Scientist: The site is a helical face of a YlbF family regulator from Eubacteriales, possibly one domain of the protein. Tyrosines and aliphatic side chains lie among arginines and acidic residues. How does a nanobody cover that greasy surface while satisfying the charges around it?

The target sequence is MAYFAGDDMDELLQECKKLNSMLLESKEYKKFVSARKNLRRNEDLERKLRDLYARNREIQEYSNNAYEETERLYAENDELLHNSIVNEYIRAESALCRLLRNMLDITADGIRFDYLDEGK

The starting nanobody is QVQLVETGGGLVQAGGSLRLSCATSGFDFSEYIGGWYRQAPGKERELVASISTIGSTNYADSVKGRFTISRDNAKNTISLEMNSLKPDDTAVYYCNIRQDGPLGLSNWGQGTQVTVSS

Here is the predicted structure of the unmutated complex.
Amino acid sequence: MAYFAGDDMDELLQECKKLNSMLLESKEYKKFVSARKNLRRNEDLERKLRDLYARNREIQEYSNNAYEETERLYAENDELLHNSIVNEYIRAESALCRLLRNMLDITADGIRFDYLDEGK
Amino acid sequence: QVQLVETGGGLVQAGGSLRLSCATSGFDFSEYIGGWYRQAPGKERELVASISTIGSTNYADSVKGRFTISRDNAKNTISLEMNSLKPDDTAVYYCNIRQDGPLGLSNWGQGTQVTVSS
């Protein structure tokens, strides 16, 4: 028996809520939350990593030599980046970001905005 | 340990074709975004093409329709097929792998020269 559905938008948004629930239960999200808790328990590492992230953001926004400066930044922070707590946080963040980007790409696949398609 | 090695560069006449290849080793390639960048003398390095871990591609406007990026996770390679080459495509081409996220840790190859003669 089929109901006369007059609101396809509501059904689409309900599927999005299901996706959100699956994301919150994913191994990627749970690993990120756990890694974040471990980082926060070590205030020195958290502070150093916050400073690294801020410096990287400055390089990306303002540097004329962003690629060279980024490589130097990584080299200068090699010990921090190989610390087990920091490494786990960065890896978990990367995995979650990758999941989210892949979900966006899949969801938007095939959608074209002819008048907004300047960067493709 | 991490290595990216580009091959396939060279001299070609305008309108010609080249295929660049990047062999990667020393890491789990399947977790990284692949890319090709280029740098001409006196210019900043620019993105040419990128390919996500699931195969989604993005191209610079200047190469759209002429260049094709691909990846082979089984062989740990990133390739760039370049067709209808123009003198303006002359540059050193760099292979790149990058992780997702705000930090965006990257590794670069040494570069391969592509020269397009008029």
């Amino acid at each position: 028996m089929a109901y006369f559905a007059g609101d396809d938008m509501d059904e689409l948004l309900q599927e999005c809520k299901k996706l959100n629930s699956m994301l919150l239960e994913s191994k990627e999200y749970k690993k990120f939350v756990s890694a974040r808790k471990n980082l926060r328990r070590n205030e020195d590492l958290e502070r150093k990593l916050r400073d690294l992230y801020a410096r990287n953001r400055e390089i990306q926004e303002y540097s004329n030599n962003a690629y060279e400066e980024t490589e130097r930044l990584y080299a200068e922070n090699d010990e921090l980046l190989h610390n087990s707590i920091v490494n786990e946080y960065i890896r978990a963040e990367s995995a979650l970001c990758r999941l989210l980007r892949n979900m966006l790409d899949i969801t938007a696949d095939g959608i074209r905005f002819d008048y907004l398609d300047e960067g493709k | 340990q991490v290595q990216l090695v580009e091959t396939g560069g060279g001299l070609v006449q305008a309108g010609g074709s080249l295929r660049l290849s990047c062999a990667t080793s020393g890491f789990d390639f399947s977790e990284y975004i692949g890319g090709w960048y280029r740098q001409a003398p006196g210019k900043e390095r620019e993105l040419v093409a990128s390919i996500s871990t699931i195969g989604s591609t993005n191209y610079a406007d200047s190469v759209k329709g002429r260049f094709t990026i691909s990846r082979d996770n089984a062989k740990n390679t990133i390739s760039l097929e370049m067709n209808s080459l123009k003198p303006d495509d002359t540059a050193v081409y760099y292979c790149n792998i990058r992780q997702d996220g705000p930090l965006g840790l990257s590794n670069w190859g040494q570069g391969t020269q592509v020269t397009v003669s008029s």

Colleague: Every structure and effect on binding here is a computed estimate, presumably reasonable but never measured. Numbering runs sequentially along each chain, with no antibody scheme.

Scientist: The first trial is I33D, in the binder's CDR1. How does it fare?

Colleague: It is predicted to bind more weakly than the start. I33 only grazes the target's R101, and aspartate makes a salt bridge there. That pairing may not repay the cost of taking a charge out of water.

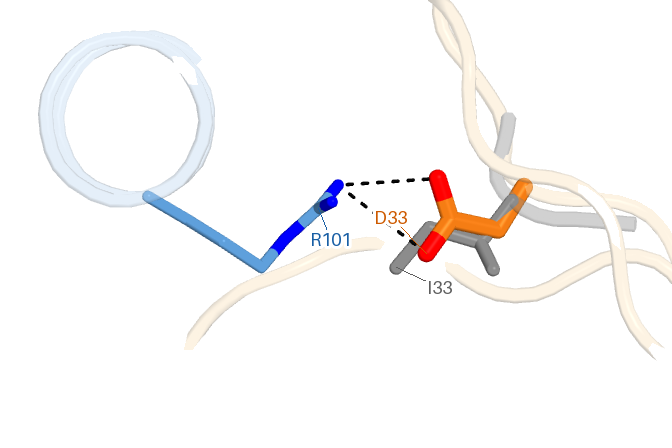
I33D near the target's R101, with the old side chain gray, the new one orange and the target blue. Each close-up shows one of several predicted models, with close polar atoms joined by dashes; the description keeps to bonds found in a majority of the models.

Scientist: What about D100Y, in CDR3?

Colleague: It is predicted to boost binding and becomes the best design so far. Tyrosine gives up aspartate's salt bridge to the target's R101, but keeps the backbone hydrogen bond to S94 and the packing on C97, R98 and R101, and adds packing on S94. A flat ring plausibly suits the long arginine side chains better than a small acid does.

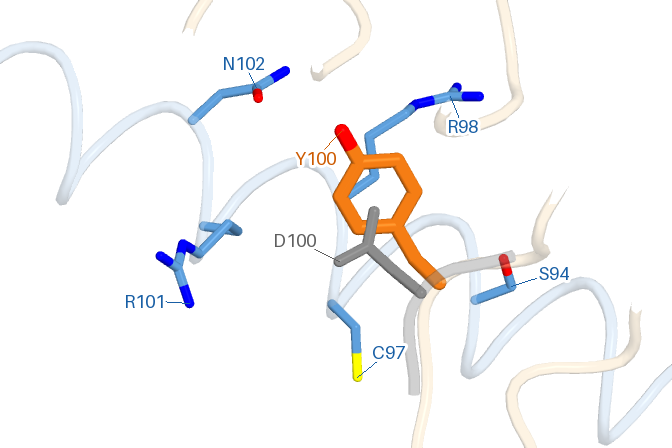
D100Y with target residues S94, C97, R98 and R101.

Scientist: Building on that, what do S56N in CDR2 and Y100W do?

Colleague: They come out far behind in the prediction. The binder's S56 hydrogen bond to target D105 and the Y100 packing are both at stake, but the variant has no reliable pose, so neither mutation can be singled out.

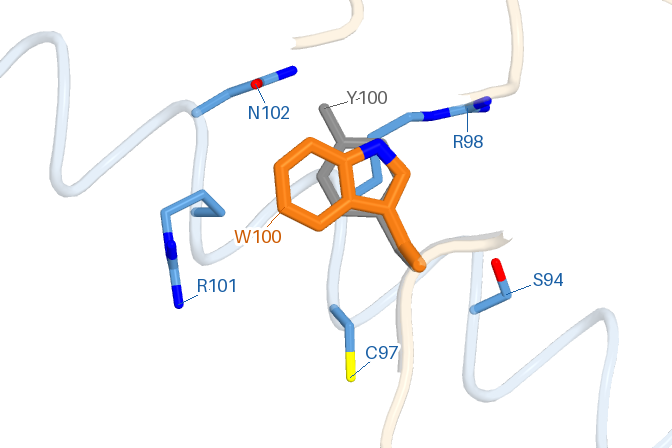
Y100W with target residues S94, C97, R98 and R101.

Scientist: And I54D in CDR2 with Y100E?

Colleague: That pair is predicted to diminish binding sharply. E100 forms a salt bridge to the target's R101 but packs only on R98. D54 loses isoleucine's packing on target N102 and I106 and brings a negative charge near D105, and the pose shifts. Repulsion and lost packing could both contribute.

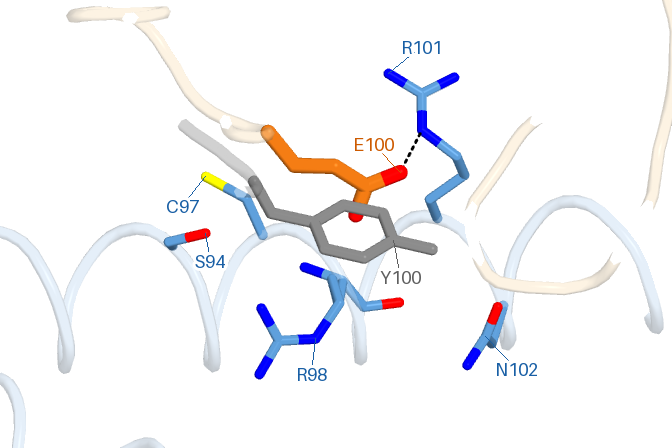
Y100E with target residues S94, R98 and R101.

Scientist: How does Y100H do alone?

Colleague: It is predicted to bind more weakly. Histidine keeps the backbone hydrogen bond and most of the packing, but no longer packs on the target's S94. The binder's Q99 also leaves S94, and I54 leaves target I106. The smaller, more polar ring seems to fill this spot less well.

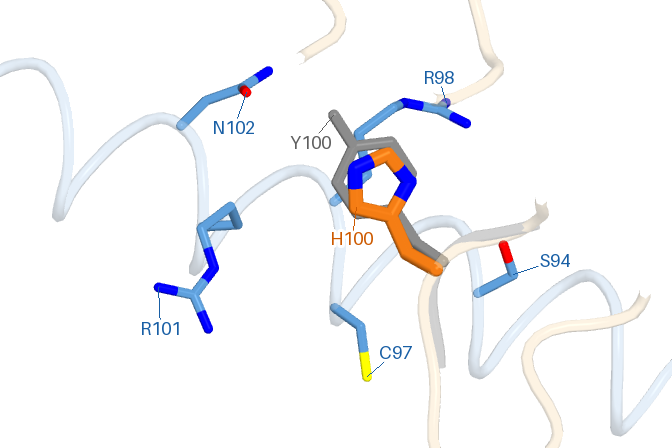
Y100H with target residues S94, C97, R98 and R101.

Scientist: What happens with I54S plus L103F in CDR3?

Colleague: They are predicted to destabilize the complex greatly. Serine hardly reaches the target. L103 nestles among target L52, Y53, N56 and I90, with a backbone hydrogen bond to Y74, whereas phenylalanine rests on Y53 and R57 in a shifted pose. Both positions give up hydrophobic contacts, which may explain the drop.

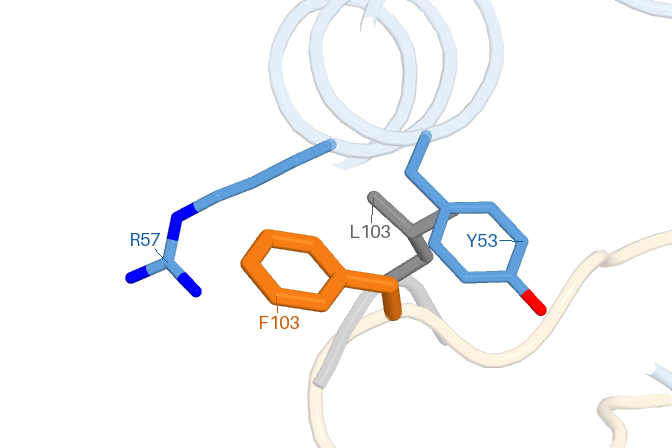
L103F with target residues Y53 and R57.

Scientist: Next, E31D in CDR1 with Y100D?

Colleague: The prediction puts this behind. D31 still packs on the target's R98 and adds a backbone hydrogen bond to it, while D100 recovers its salt bridge to R101. The result fits the earlier preference for tyrosine over aspartate, though E31D may play a part.

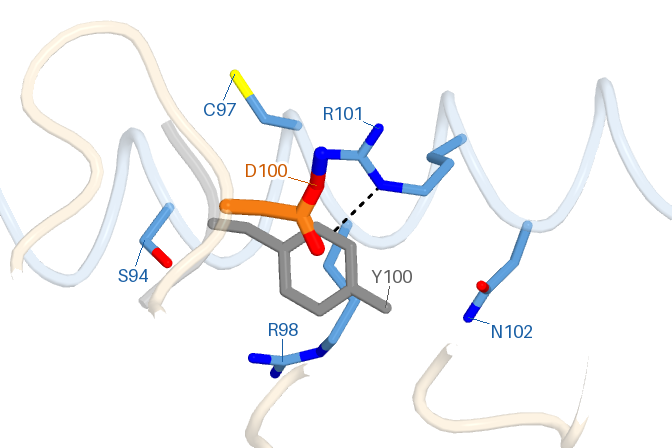
Y100D with target residues S94, C97, R98 and R101.

Scientist: What of E31Q with L105M in CDR3?

Colleague: Predicted binding is essentially unchanged, so neither is kept. Q31 adds a hydrogen bond to the target's R98, and methionine extends leucine's contact with Y74 to L81. Meanwhile the binder's L103 slips off target L52 and I90, so gains and losses may cancel.

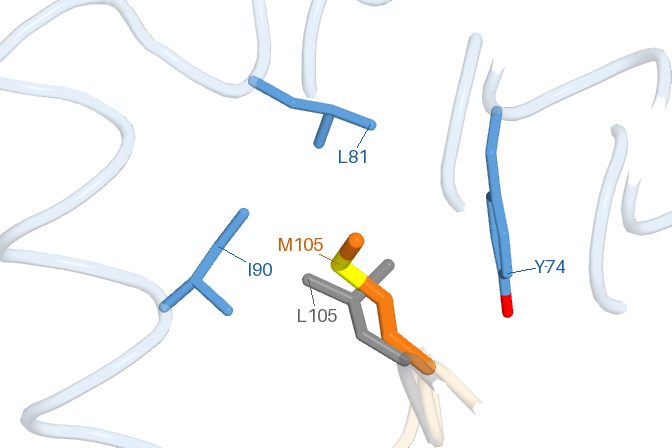
L105M with target residues Y74, L81 and I90.

Scientist: And Q99M with L103R, both in CDR3?

Colleague: This variant is predicted to bind more tightly, and both mutations enter the best design so far. Methionine keeps glutamine's contact with the target's S94 and reaches hydrophobic I90. Arginine gives up most of leucine's contacts, but stays against Y53 and forms a salt bridge with E93. Either could drive the gain.

The pose shifts too, with the binder's framework Q39 hydrogen bonding to target N64, and R45 to the backbone of Q60 and S63. Those bonds also appear in the I54S and L103F trial, so they are evidently not enough on their own.

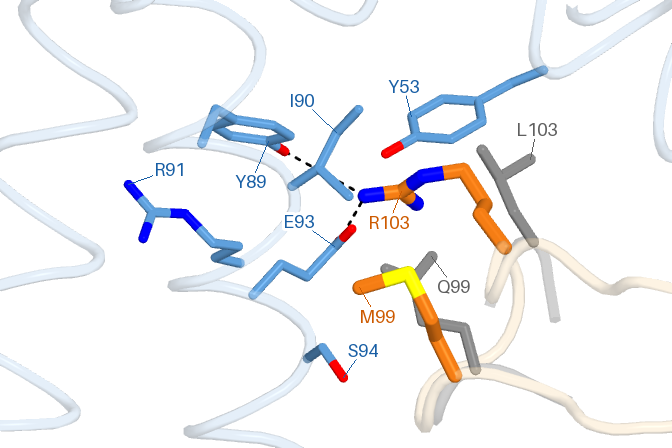
L103R and Q99M with target residues Y53, I90, E93 and S94.

Scientist: From there, what do Y100L and N107Y do in CDR3?

Colleague: They are predicted to diminish binding severely. Leucine replaces the ring lying on the target's arginines, and tyrosine adds bulk where N107 only brushes target E71 and Y74. No dependable pose emerges to show which matters.

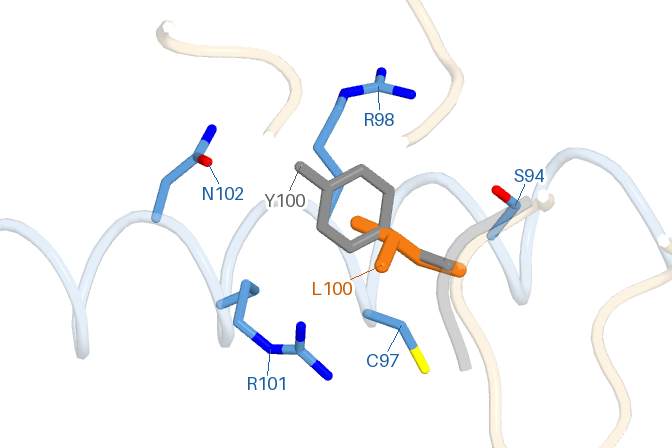
Y100L with target residues C97, R98 and R101.

Scientist: How about S106H, in the same loop?

Colleague: It comes out level in the prediction and is not carried forward. Histidine keeps serine's backbone hydrogen bond to the target's Y74 and adds packing on Q60. A bond made through the backbone can survive a side-chain swap, and the extra contact apparently adds little.

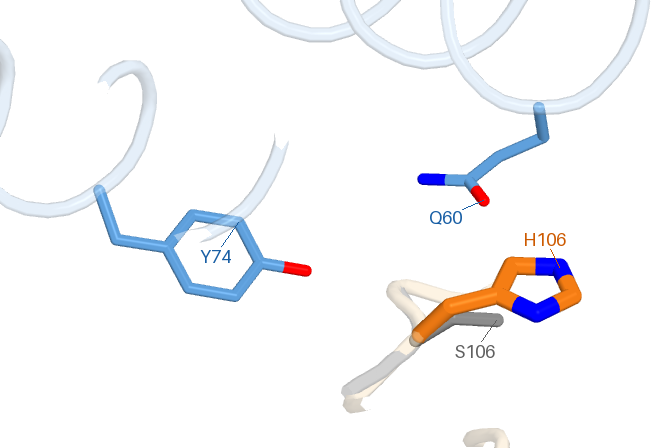
S106H with target residues Q60 and Y74.

Scientist: What about T53K in CDR2 with L105P?

Colleague: The pair is predicted to bind far more weakly, and its placement is uncertain. Lysine would put a positive charge near the target's R98. Proline would constrain the loop and remove the leucine that now packs on target Y53, N56 and Y74. Both are plausible liabilities.

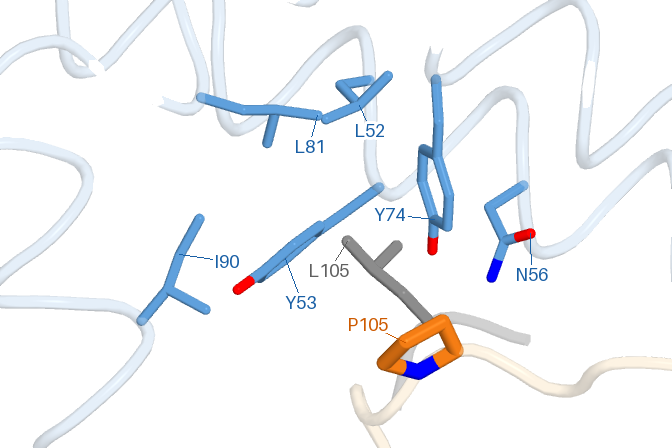
L105P with target residues Y53, N56 and Y74.

Scientist: And Y100W by itself?

Colleague: It is predicted to destabilize the complex markedly. Tryptophan retains the backbone hydrogen bond and packs on the target's S94, C97, R98 and R101, while the binder's E31 loses its packing on R98. These contacts don't explain so large a drop, but a bigger ring is clearly not favored.

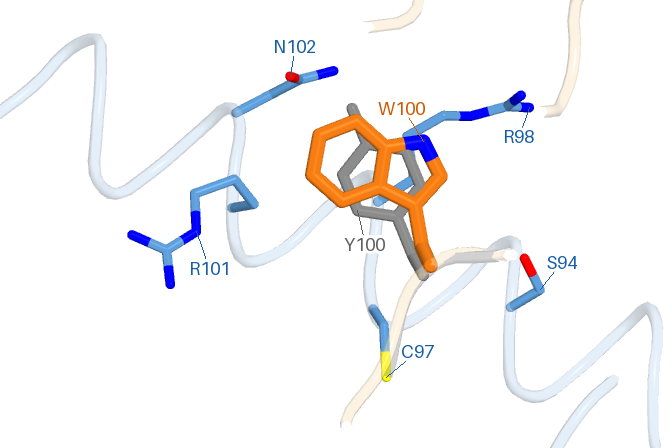
Y100W with target residues S94, C97, R98 and R101.

Scientist: What do the CDR3 mutations G101R and L105D do together?

Colleague: They fall far behind in the prediction, without a trustworthy pose. The binder's G101 barely meets target C97, so arginine is a large addition there. Aspartate puts a charge where leucine lies against the target's Y53 and Y74, which would probably be costly to bury.

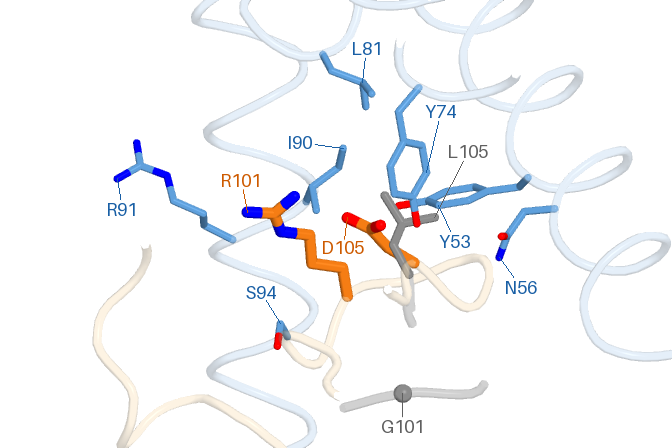
L105D and G101R with target residues Y53, Y74, I90 and S94.

Scientist: And R103K with its neighbor G104N?

Colleague: Binding is predicted to weaken. Lysine keeps the packing on the target's Y53 and the salt bridge with E93, and both new residues make backbone hydrogen bonds to target N56. The contacts offer no explanation, although arginine's flat head group or glycine's flexibility may be missed.

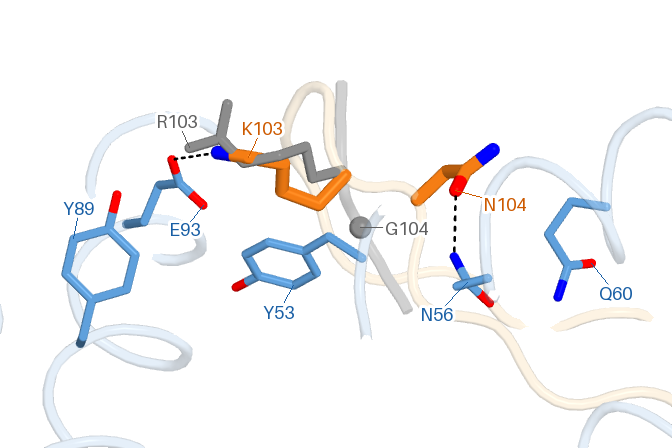
R103K and G104N with target residues Y53, N56 and E93.

Scientist: How do I54Y and M99F fare?

Colleague: They are predicted to diminish binding. Y54 trades isoleucine's contact with the target's N102 for D105 and I106, while F99 packs on I90 and S94 just as methionine does. Rigid rings may fit less comfortably at one or both positions.

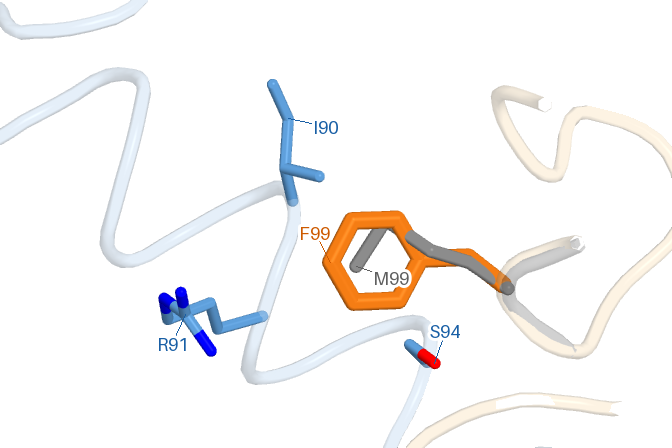
M99F with target residues I90, R91 and S94.

Scientist: What does G101R do alone?

Colleague: It is predicted to bind much more weakly. The new arginine packs on the target's E93, S94 and C97, with a salt bridge to E93 and a backbone hydrogen bond to S94. But the pose shifts, and the binder's Q39 and R45 lose their hydrogen bonds. Glycine may be needed to let the loop sit properly.

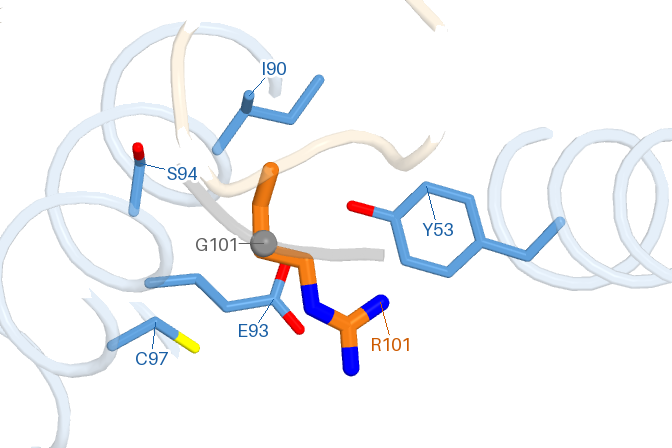
G101R with target residues E93, S94 and C97.

Scientist: And T53D with Y100L?

Colleague: The prediction places them far behind. The binder's T53 scarcely contacts the target, whereas aspartate forms a salt bridge with R98 and a hydrogen bond to N102. Leucine touches the same residues as tyrosine, so the contacts don't account for the loss. Both trials containing Y100L fare badly, which casts suspicion on it without isolating it.

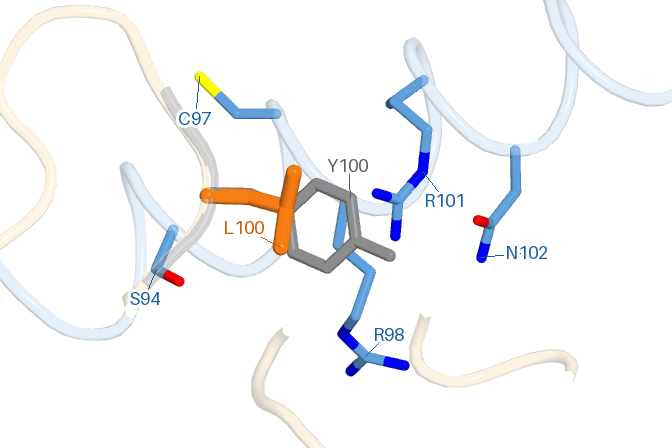
Y100L with target residues S94, C97, R98 and R101.

Scientist: What about S52T with T53E, both in CDR2?

Colleague: They are predicted to stabilize the complex, and both are kept. Two residues that hardly touch the target give way to T52, packing on R101, and E53, packing on R98 and forming a salt bridge with it. The binder's I54 and S56 also gain packing on target I106 and D105, although E31 loses its packing on R98. The pair seems to engage both arginines while leaving Y100 in place.

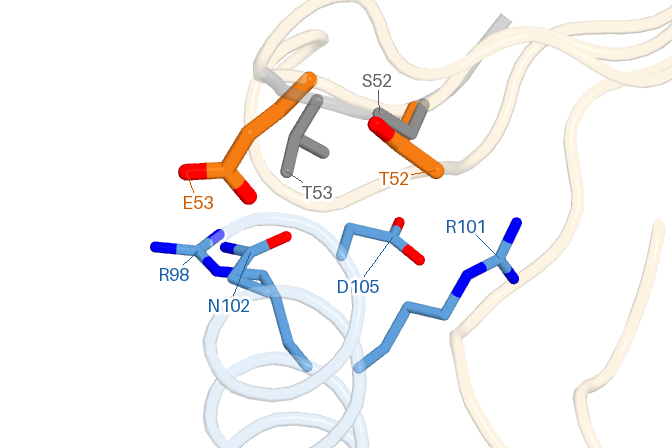
T53E and S52T with target residues R98, R101, N102 and D105.

Scientist: Which design is best overall?

Colleague: That one, carrying S52T, T53E, Q99M, D100Y and L103R. It is predicted to bind far more tightly than the start, with a confidently modelled interface.

Its sequence is QVQLVETGGGLVQAGGSLRLSCATSGFDFSEYIGGWYRQAPGKERELVASITEIGSTNYADSVKGRFTISRDNAKNTISLEMNSLKPDDTAVYYCNIRMYGPRGLSNWGQGTQVTVSS

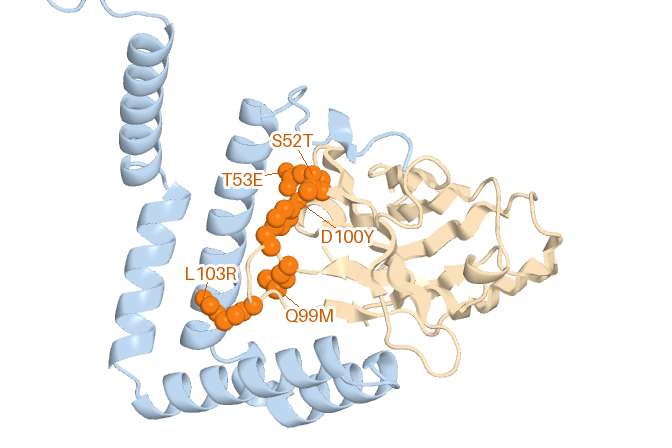
The final complex, with the target pale blue, the binder pale orange and the side chains that differ from the start as orange spheres.

Scientist: So what does this target want from a binder?

Colleague: The predictions favor tyrosine at binder position 100, against the target's C97, R98 and R101. That is the best-supported choice, since aspartate, histidine and tryptophan each do worse in direct comparisons. They also favor methionine at 99 beside target I90, with arginine at 103 reaching E93, and threonine at 52 with glutamate at 53 facing the two arginines. Those are supported only as pairs.

Around them, the favored design keeps glycine at 101, aliphatic side chains at 54 and 105 against target I106 and Y74 respectively, and framework contacts along the target's Q60 to Y67 stretch.

The predictions argue against arginine at binder position 101 and aspartate at 33. Less certainly, they disfavor an acid near target D105, a positive charge near R98, and proline or aspartate at binder position 105. Salt bridges appear in losing variants as well as winning ones, so they seem most useful when the surrounding packing and loop shape also fit.